# Antibody Fv variants against a Burkholderiaceae excisionase-like domain-containing protein

Target, an excisionase-like domain-containing protein from Burkholderiaceae: MKIKLGDWLAREFQPPPAIRTARRWIKAGKIYPPAVKIGISYYVEEGAIFQGAIARPRLAERIPK

Starting Fv, numbered sequentially along each chain: VH: QVQLVQSGAEVKKPGSSVKVSCKASGGTFSNSGISWVRQAPGQGLEWMGWIFPYNGDTNYAQKFQGRVIITADESSNTAYMELNSLKSEDTAVYYCAKANGASDPETGVYSRRPLEIWGQGTMVTVSS VL: DIVLTQTPLSLPVSLGDQASISCRSSQSLELSNGINLLHWYLQKPGQSPKLLIYKASFRASGVPDRFSGSGSGTDFTLKISRVEAEDLGVYFCSQNLDVPRVTFGAGTKLELK

Folding the sequences together gives this model.
């Protein structure tokens, strides 16, 4: 079941972040499963998880400097 | 899927200390809080404290304040719980546990998820 | 600290019975948005606790629908509609209203008559 981003944030975090912060998380791919935009609003699965970082280390991060 | 694997059972004398390890695998370690919970034989669950490895923030239950030290090593994805001045009443299984998912330390936003992922437990026996 | 009081402490049942376990909190666990930060765990002998119900009424992944949670504020109930052998063990309620702090009820042992 999908719910509005604001409702999900209020359930999942203390304090709940501002909507614009969560939209940055969405654009950075930090919410799984990914949010869906319907009109001007984002929706997330009720059981969605904030992962913080979803990308594997970049090649540059692995090569000694 | 995150897994938590703890160090093996220990037998300790009163007055000594114990340090239990909890290694996380298969997921994010540094931006997810880790709690320590103990259970004396035949008794209930008792939250001891918590660490947020990203910034090293800790929070301890009042009962354990001054006796427990919780640390984390990000390079090895391992948290540690050290309990000092052991007494026979400290005989228990010690668990590490964490929520599924992460917090965002940059904005000071912490997950409200319950403890979902538990280590297998470490028996610590304190006897003369 | 927030104290959770479970009743009963021991609950003898026959397989197929309905079971009901109460958890009462010393403070309201309800947030202004109506979410209640009360959770239920099952611990089987020799095992780590397993999350069953979170936020009063949501079943964790893989938990059968015979488990249901209800309540709000200070008064919460876990129900098992038809007890199966795999349901036997100790049930704990837990709260995390003041993150990261956690407290647990004393537990309710569900056992065969």
């Amino acid at each position: 079941m999908k719910i509005k981003l604001g409702d999900w944030l209020a359930r999942e975090f203390q304090p709940p972040p501002a909507i614009r912060t969560a939209r940055r998380w969405i654009k950075a791919g930090k919410i799984y499963p990914p949010a869906v935009k319907i009109g001007i609003s984002y929706y997330v699965e009720e059981g969605a998880i904030f992962q913080g970082a979803i990308a594997r280390p970049r090649l540059a991060e692995r090569i000694p400097k | 899927q995150v897994q938590l694997v703890q160090s093996g059972a220990e037998v300790k004398k009163p007055g000594s200390s114990v340090k239990v390890s909890c290694k996380a695998s298969g997921g994010t370690f540094s931006n997810s809080g880790i709690s320590w919970v103990r259970q004396a034989p035949g008794q209930g669950l008792e939250w001891m404290g918590w660490i947020f490895p990203y910034n090293g923030d800790t929070n301890y239950a009042q009962k354990f304040q001054g006796r427990v030290i919780i640390t984390a090593d990000e390079s090895s994805n391992t948290a540690y719980m050290e309990l000092n001045s052991l007494k026979s009443e400290d005989t228990a299984v010690y668990y590490c546990a964490k929520a599924n998912g992460a917090s965002d330390p940059e904005t000071g936003v912490y997950s409200r998820r319950p403890l979902e992922i538990w280590g297998q437990g470490t028996m610590v026996t304190v006897s003369s | 600290d927030i104290v959770l009081t479970q009743t009963p402490l021991s609950l003898p049942v026959s397989l197929g019975d309905q079971a009901s376990i109460s958890c009462r909190s010393s403070q309201s666990l309800e947030l202004s948005n109506g979410i209640n930060l009360l959770h239920w765990y099952l611990q089987k002998p020799g095992q780590s606790p397993k999350l069953l119900i979170y936020k009063a009424s949501f079943r964790a992944s893989g938990v059968p629908d015979r488990f249901s949670g209800s309540g709000s504020g200070t008064d919460f109930t876990l129900k098992i509609s038809r007890v199966e052998a795999e349901d036997l063990g100790v049930y704990f309620c837990s709260q995390n209203l003041d993150v990261p702090r956690v407290t647990f009820g004393a537990g309710t042992k569900l056992e065969l008559k």

All structures and binding effects here are computed predictions, not measurements.

## 1. VH V109→Y

Compared with the starting Fv, which is the template until a variant outperforms it, VH V109→Y produces looser predicted binding. This CDR-H3 valine packs against target F13 and P17. Tyrosine yields no reliable pose, perhaps because its ring is too bulky.

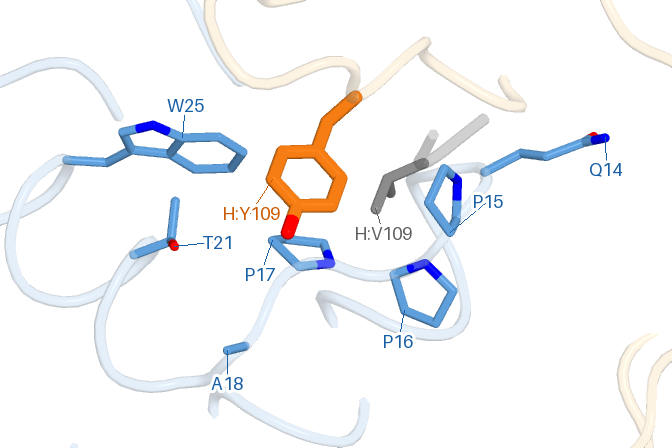
VH V109→Y near target P17 and W25, with the old side chain gray, the new one orange and target residues blue. In every panel, a dashed line is a polar contact in that particular model; the text follows the consensus of the predictions, so the two can differ.

## 2. VH T107→Y/R113→K

Relative to the template, VH T107→Y/R113→K leaves the predicted association essentially unaltered and is not kept. In CDR-H3, VH Y107 only grazes target T21 and R24. VH K113 preserves the positive charge and the salt bridge to target E12, and adds packing against target I49.

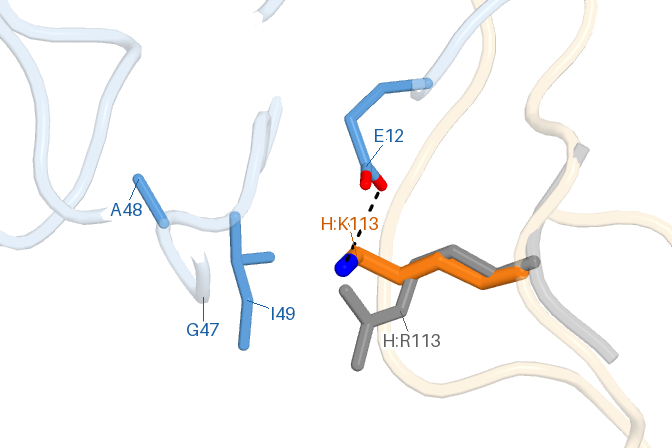
VH R113→K beside target E12 and I49.

## 3. VH Y110→D

With VH Y110→D installed, the Fv is predicted to be a far inferior binder. The tyrosine pairs with target Q14 through a backbone hydrogen bond, whereas aspartate gives no dependable pose. Any residue offers those backbone atoms, so the side chain may help shape CDR-H3.

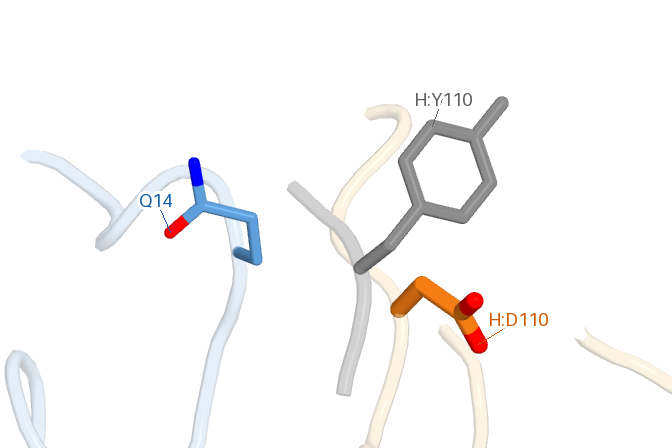
VH Y110→D beside target Q14.

## 4. VH N31→D

The Fv carrying VH N31→D shows a gain in predicted affinity and becomes the template. The CDR-H1 asparagine merely brushes target G52 and A53. Aspartate hydrogen-bonds to the target A53 backbone, plausibly because its carboxylate is a stronger acceptor. VH R112 also gains a hydrogen bond to target Q14.

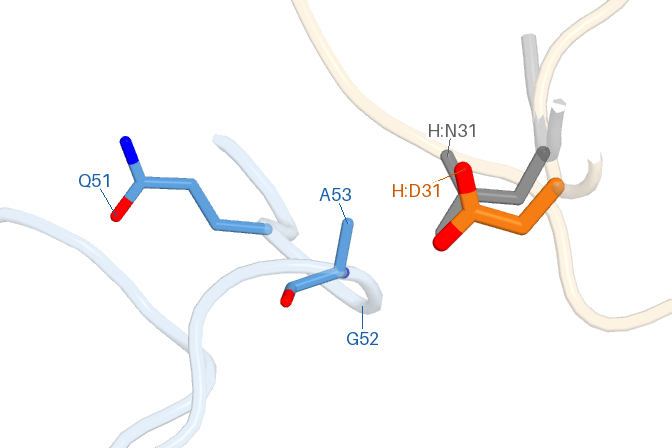
VH N31→D near target Q51, G52 and A53.

## 5. VH D31→N/S111→M

For VH D31→N/S111→M, the computed result is a loss of binding relative to the template. The reversion removes the hydrogen bond to target A53. In CDR-H3, methionine packs against target E12, F13, I49 and F50, where serine made little contact.

The pose shifts, however. VL gains contacts, while VH Y110 loses its backbone bond to target Q14 and VH A102 its packing on target F50. Either swap could be responsible.

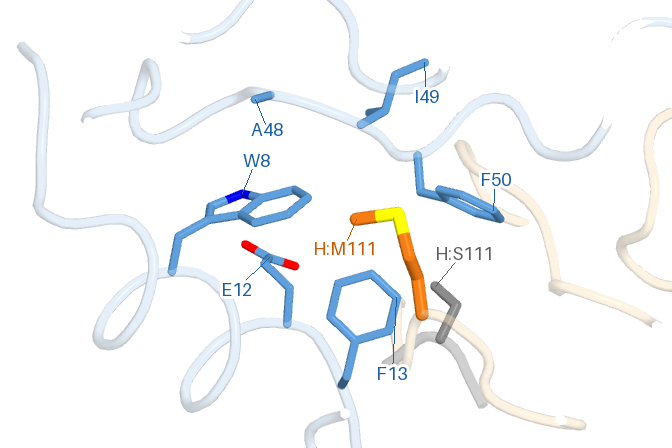
VH S111→M among target E12, F13, I49 and F50.

## 6. VL D98→F

VL D98→F produces predicted binding equivalent to the template's and is set aside. Both residues at this CDR-L3 position only skim target Q14, so the ring finds little to bury against. VL N33 loses its hydrogen bond to target A10 without evident cost.

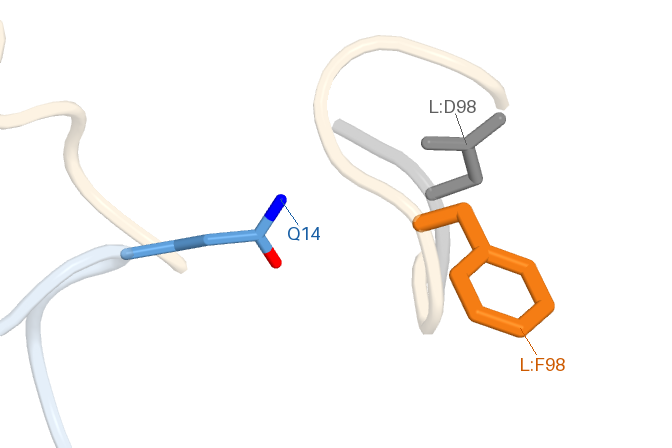
VL D98→F near target Q14.

## 7. VH S32→Y/VL I35→V

Relative to the template, VH S32→Y/VL I35→V strengthens the predicted association, and both swaps are carried forward. In CDR-H1, tyrosine hydrogen-bonds to the target Q51 backbone, where serine had no stable contact. In CDR-L1, the smaller valine still packs against target R11. Tyrosine's longer reach is a plausible explanation, but neither swap is tested alone.

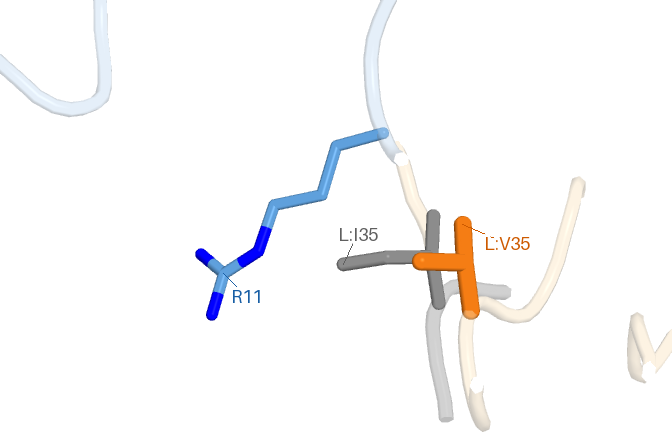
VL I35→V beside target R11.

## 8. VL K55→Q

With VL K55→Q installed, the Fv is a predicted equal of the template, which stays. Glutamine keeps this CDR-L2 position's hydrogen bond to the target R11 backbone but gives up the salt bridge to target E12. New packing of VL F58 against target R11 may compensate.

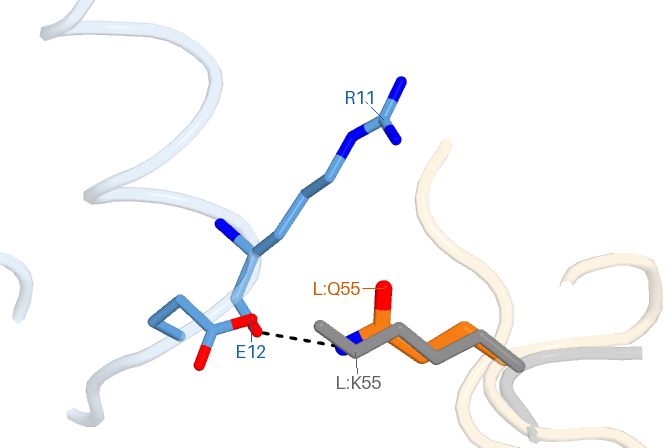
VL K55→Q beside target R11 and E12.

## 9. VH T107→L

The Fv carrying VH T107→L shows a gain in computed affinity and replaces the template. Threonine has no persistent contact here, and leucine only brushes target T21 and W25.

Elsewhere, hydrogen bonds form from VH R113 to the target A48 backbone and from framework VL Y54 to target E46, while VH D104 loses packing on target W25 and F50. The benefit may be indirect, through a resettling of CDR-H3.

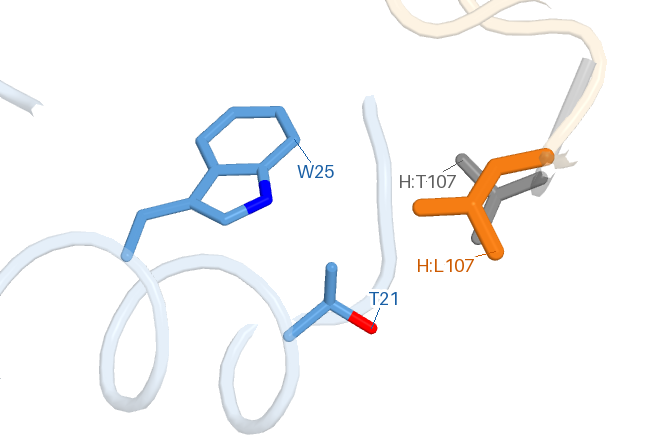
VH T107→L near target T21 and W25.

## 10. VH F52→I

For VH F52→I, the predicted result is a gain in binding over the template, and the swap is kept. Neither residue at this CDR-H2 position makes lasting contact with the target. A salt bridge appears between VL K55 and target E46, but the contacts do not explain how the swap brings this about.

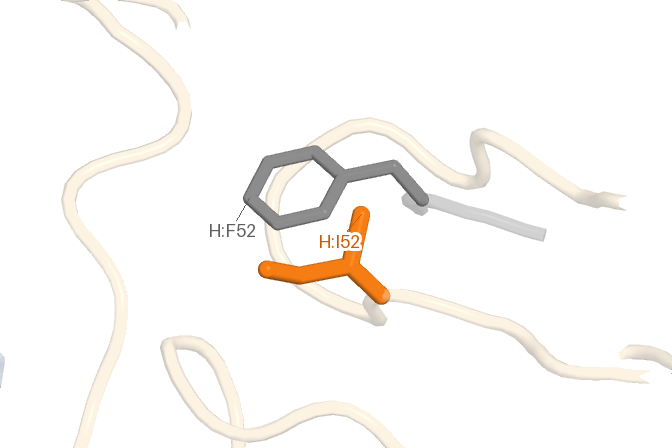
VH F52→I, with no target residue close enough to draw.

## 11. VH A102→V/D104→F

Compared with the template, VH A102→V/D104→F produces far looser predicted binding. In CDR-H3, valine still packs against target F50 but loses alanine's backbone hydrogen bond to it. Phenylalanine extends the packing on target W25 to F13, F50 and I54, but forfeits aspartate's salt bridge to target R56.

Although other hydrogen bonds form, those to the target A48, Q51 and A53 backbone disappear. The combined bulk may displace this stretch of the target.

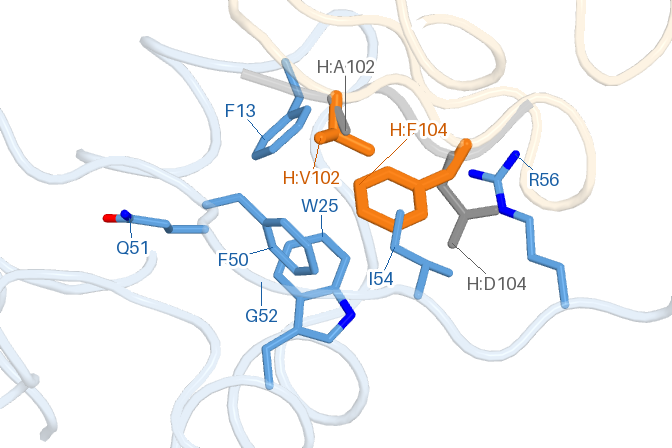
VH A102→V/D104→F among target F13, W25, F50, I54 and R56.

## 12. VH N100→Q/R112→A

Relative to the template, VH N100→Q/R112→A weakens the predicted association. Both swaps lie in CDR-H3, where either residue at 100 hardly reaches target I49. Alanine at 112 retains the backbone bond to target E12 and packing on F13, but loses arginine's hydrogen bonds to target F13 and Q14 and its packing on E12 and Q14.

VH D104 gains contacts, while bonds to target E46 and A48 are lost. Truncating the arginine is the likelier cause, though it is not isolated.

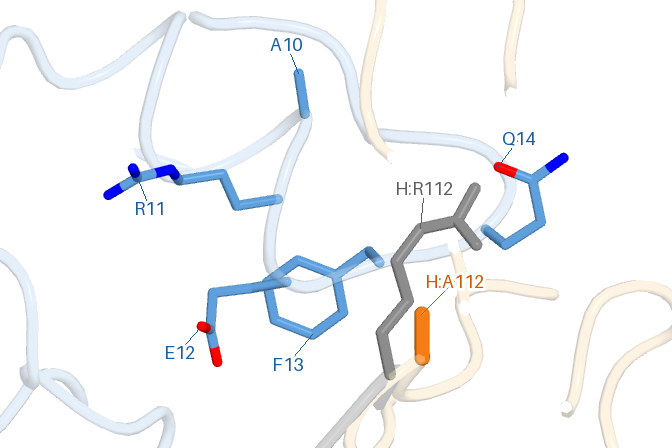
VH R112→A beside target E12, F13 and Q14.

## 13. VH D104→S

With VH D104→S installed, the Fv is predicted to be an equivalent binder, and the template stands. Serine still packs against target W25. The salt bridge to target R56 and the bond from VH Y32 to target Q51 both vanish, so losing that bridge alone probably does not explain variant 11.

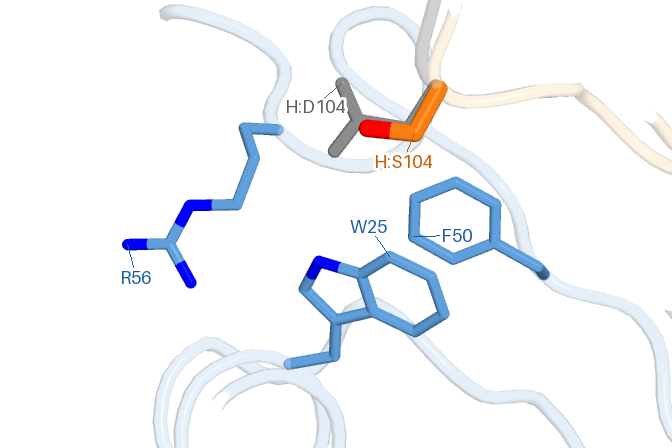
VH D104→S near target W25, F50 and R56.

## 14. VL N33→Q

The Fv carrying VL N33→Q shows no clear change in predicted affinity and is not adopted. The CDR-L1 asparagine hydrogen-bonds to the target A10 backbone, while the longer glutamine holds no contact. As in variant 6, this bond appears dispensable.

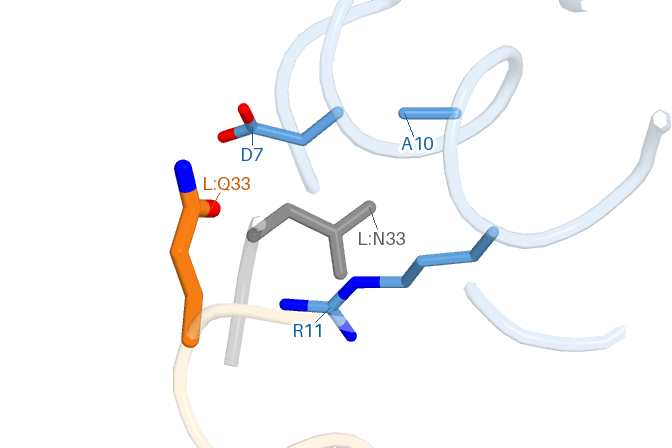
VL N33→Q near target A10 and R11.

## 15. VH S30→E

For VH S30→E, the predicted result is parity in binding with the template, which is retained. The CDR-H1 serine grazes target A53, and glutamate finds no partner. VH D31 and Y32 lose their hydrogen bonds to the target backbone, which cautions against crediting earlier gains to those bonds alone.

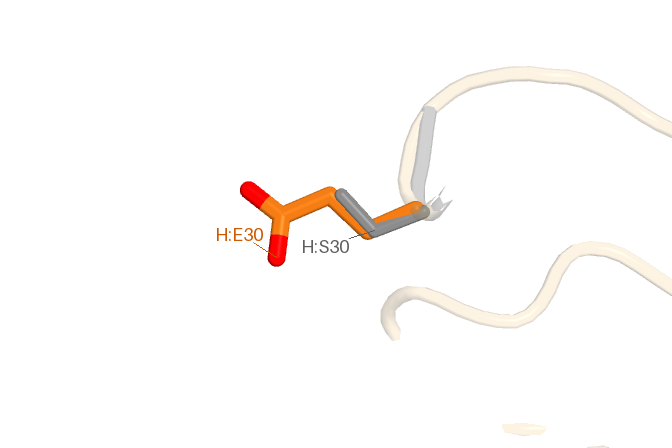
VH S30→E, with the old binder laid onto the new pose and no target residue close enough to draw.

## 16. VH V109→L

Compared with the template, VH V109→L produces looser predicted binding. Leucine keeps the packing on target P17 but trades F13 for P15 and W25. VH Y32 and VL N33 also lose their hydrogen bonds to the target. Together with variant 1, this suggests a site sized for valine.

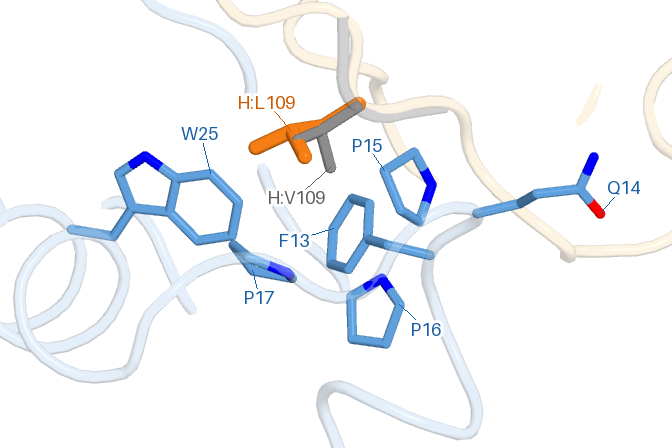
VH V109→L among target F13, P15, P17 and W25.

## 17. VH Y110→D/R112→K

Relative to the template, VH Y110→D/R112→K greatly weakens the predicted association. The original residues grip target E12, F13 and Q14, but the variant has no trustworthy pose. VH Y110→D alone causes a large predicted loss in variant 3, so the lysine's effect remains unknown.

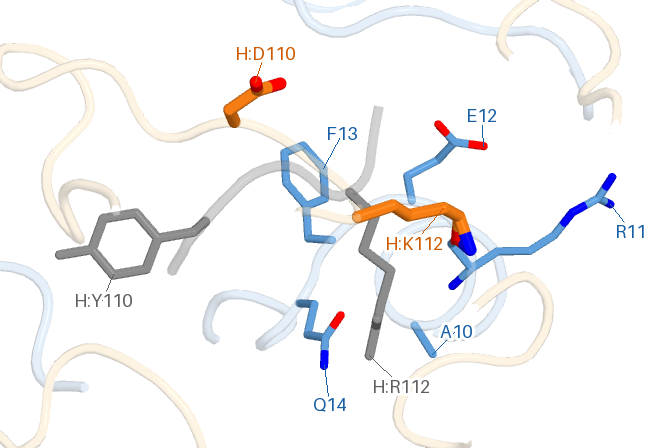
VH Y110→D/R112→K near target E12, F13 and Q14.

## Best design and target preferences

The best design is variant 10, which combines VH N31→D/S32→Y/F52→I/T107→L with VL I35→V. It has a confidently modelled interface and is predicted to bind far better than the starting Fv.

Final Fv: VH: QVQLVQSGAEVKKPGSSVKVSCKASGGTFSDYGISWVRQAPGQGLEWMGWIIPYNGDTNYAQKFQGRVIITADESSNTAYMELNSLKSEDTAVYYCAKANGASDPELGVYSRRPLEIWGQGTMVTVSS VL: DIVLTQTPLSLPVSLGDQASISCRSSQSLELSNGVNLLHWYLQKPGQSPKLLIYKASFRASGVPDRFSGSGSGTDFTLKISRVEAEDLGVYFCSQNLDVPRVTFGAGTKLELK

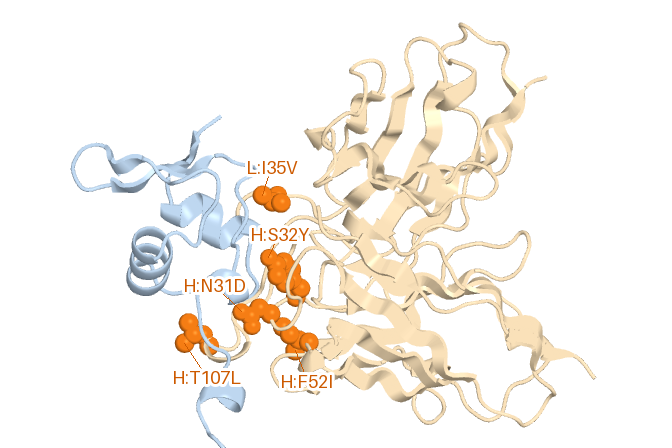
The final complex, with the target pale blue, the binder pale orange and side chains that differ from the start as orange spheres.

The predictions favor a CDR-H3 that pairs with the target backbone at E12, Q14 and F50. They prefer compact valine at VH 109 against target F13 and P17, tyrosine over aspartate at VH 110, and probably arginine at VH 112 and small alanine at VH 102. A positive side chain at VH 113 suits target E12, while VH 104 accepts aspartate or serine against target W25.

Around this core, they favor aspartate at VH 31 near target A53, leucine at VH 107, isoleucine at VH 52, and VH Y32 together with VL V35. The salt bridges of VH D104 and VL K55 and the hydrogen bond of VL N33 each appear expendable.

The predictions argue against enlarging VH 109, placing aspartate at VH 110 and, more tentatively, truncating VH R112. Added bulk near target F13 and F50 also looks risky, since in the combinations tried the extra packing comes with lost backbone pairing.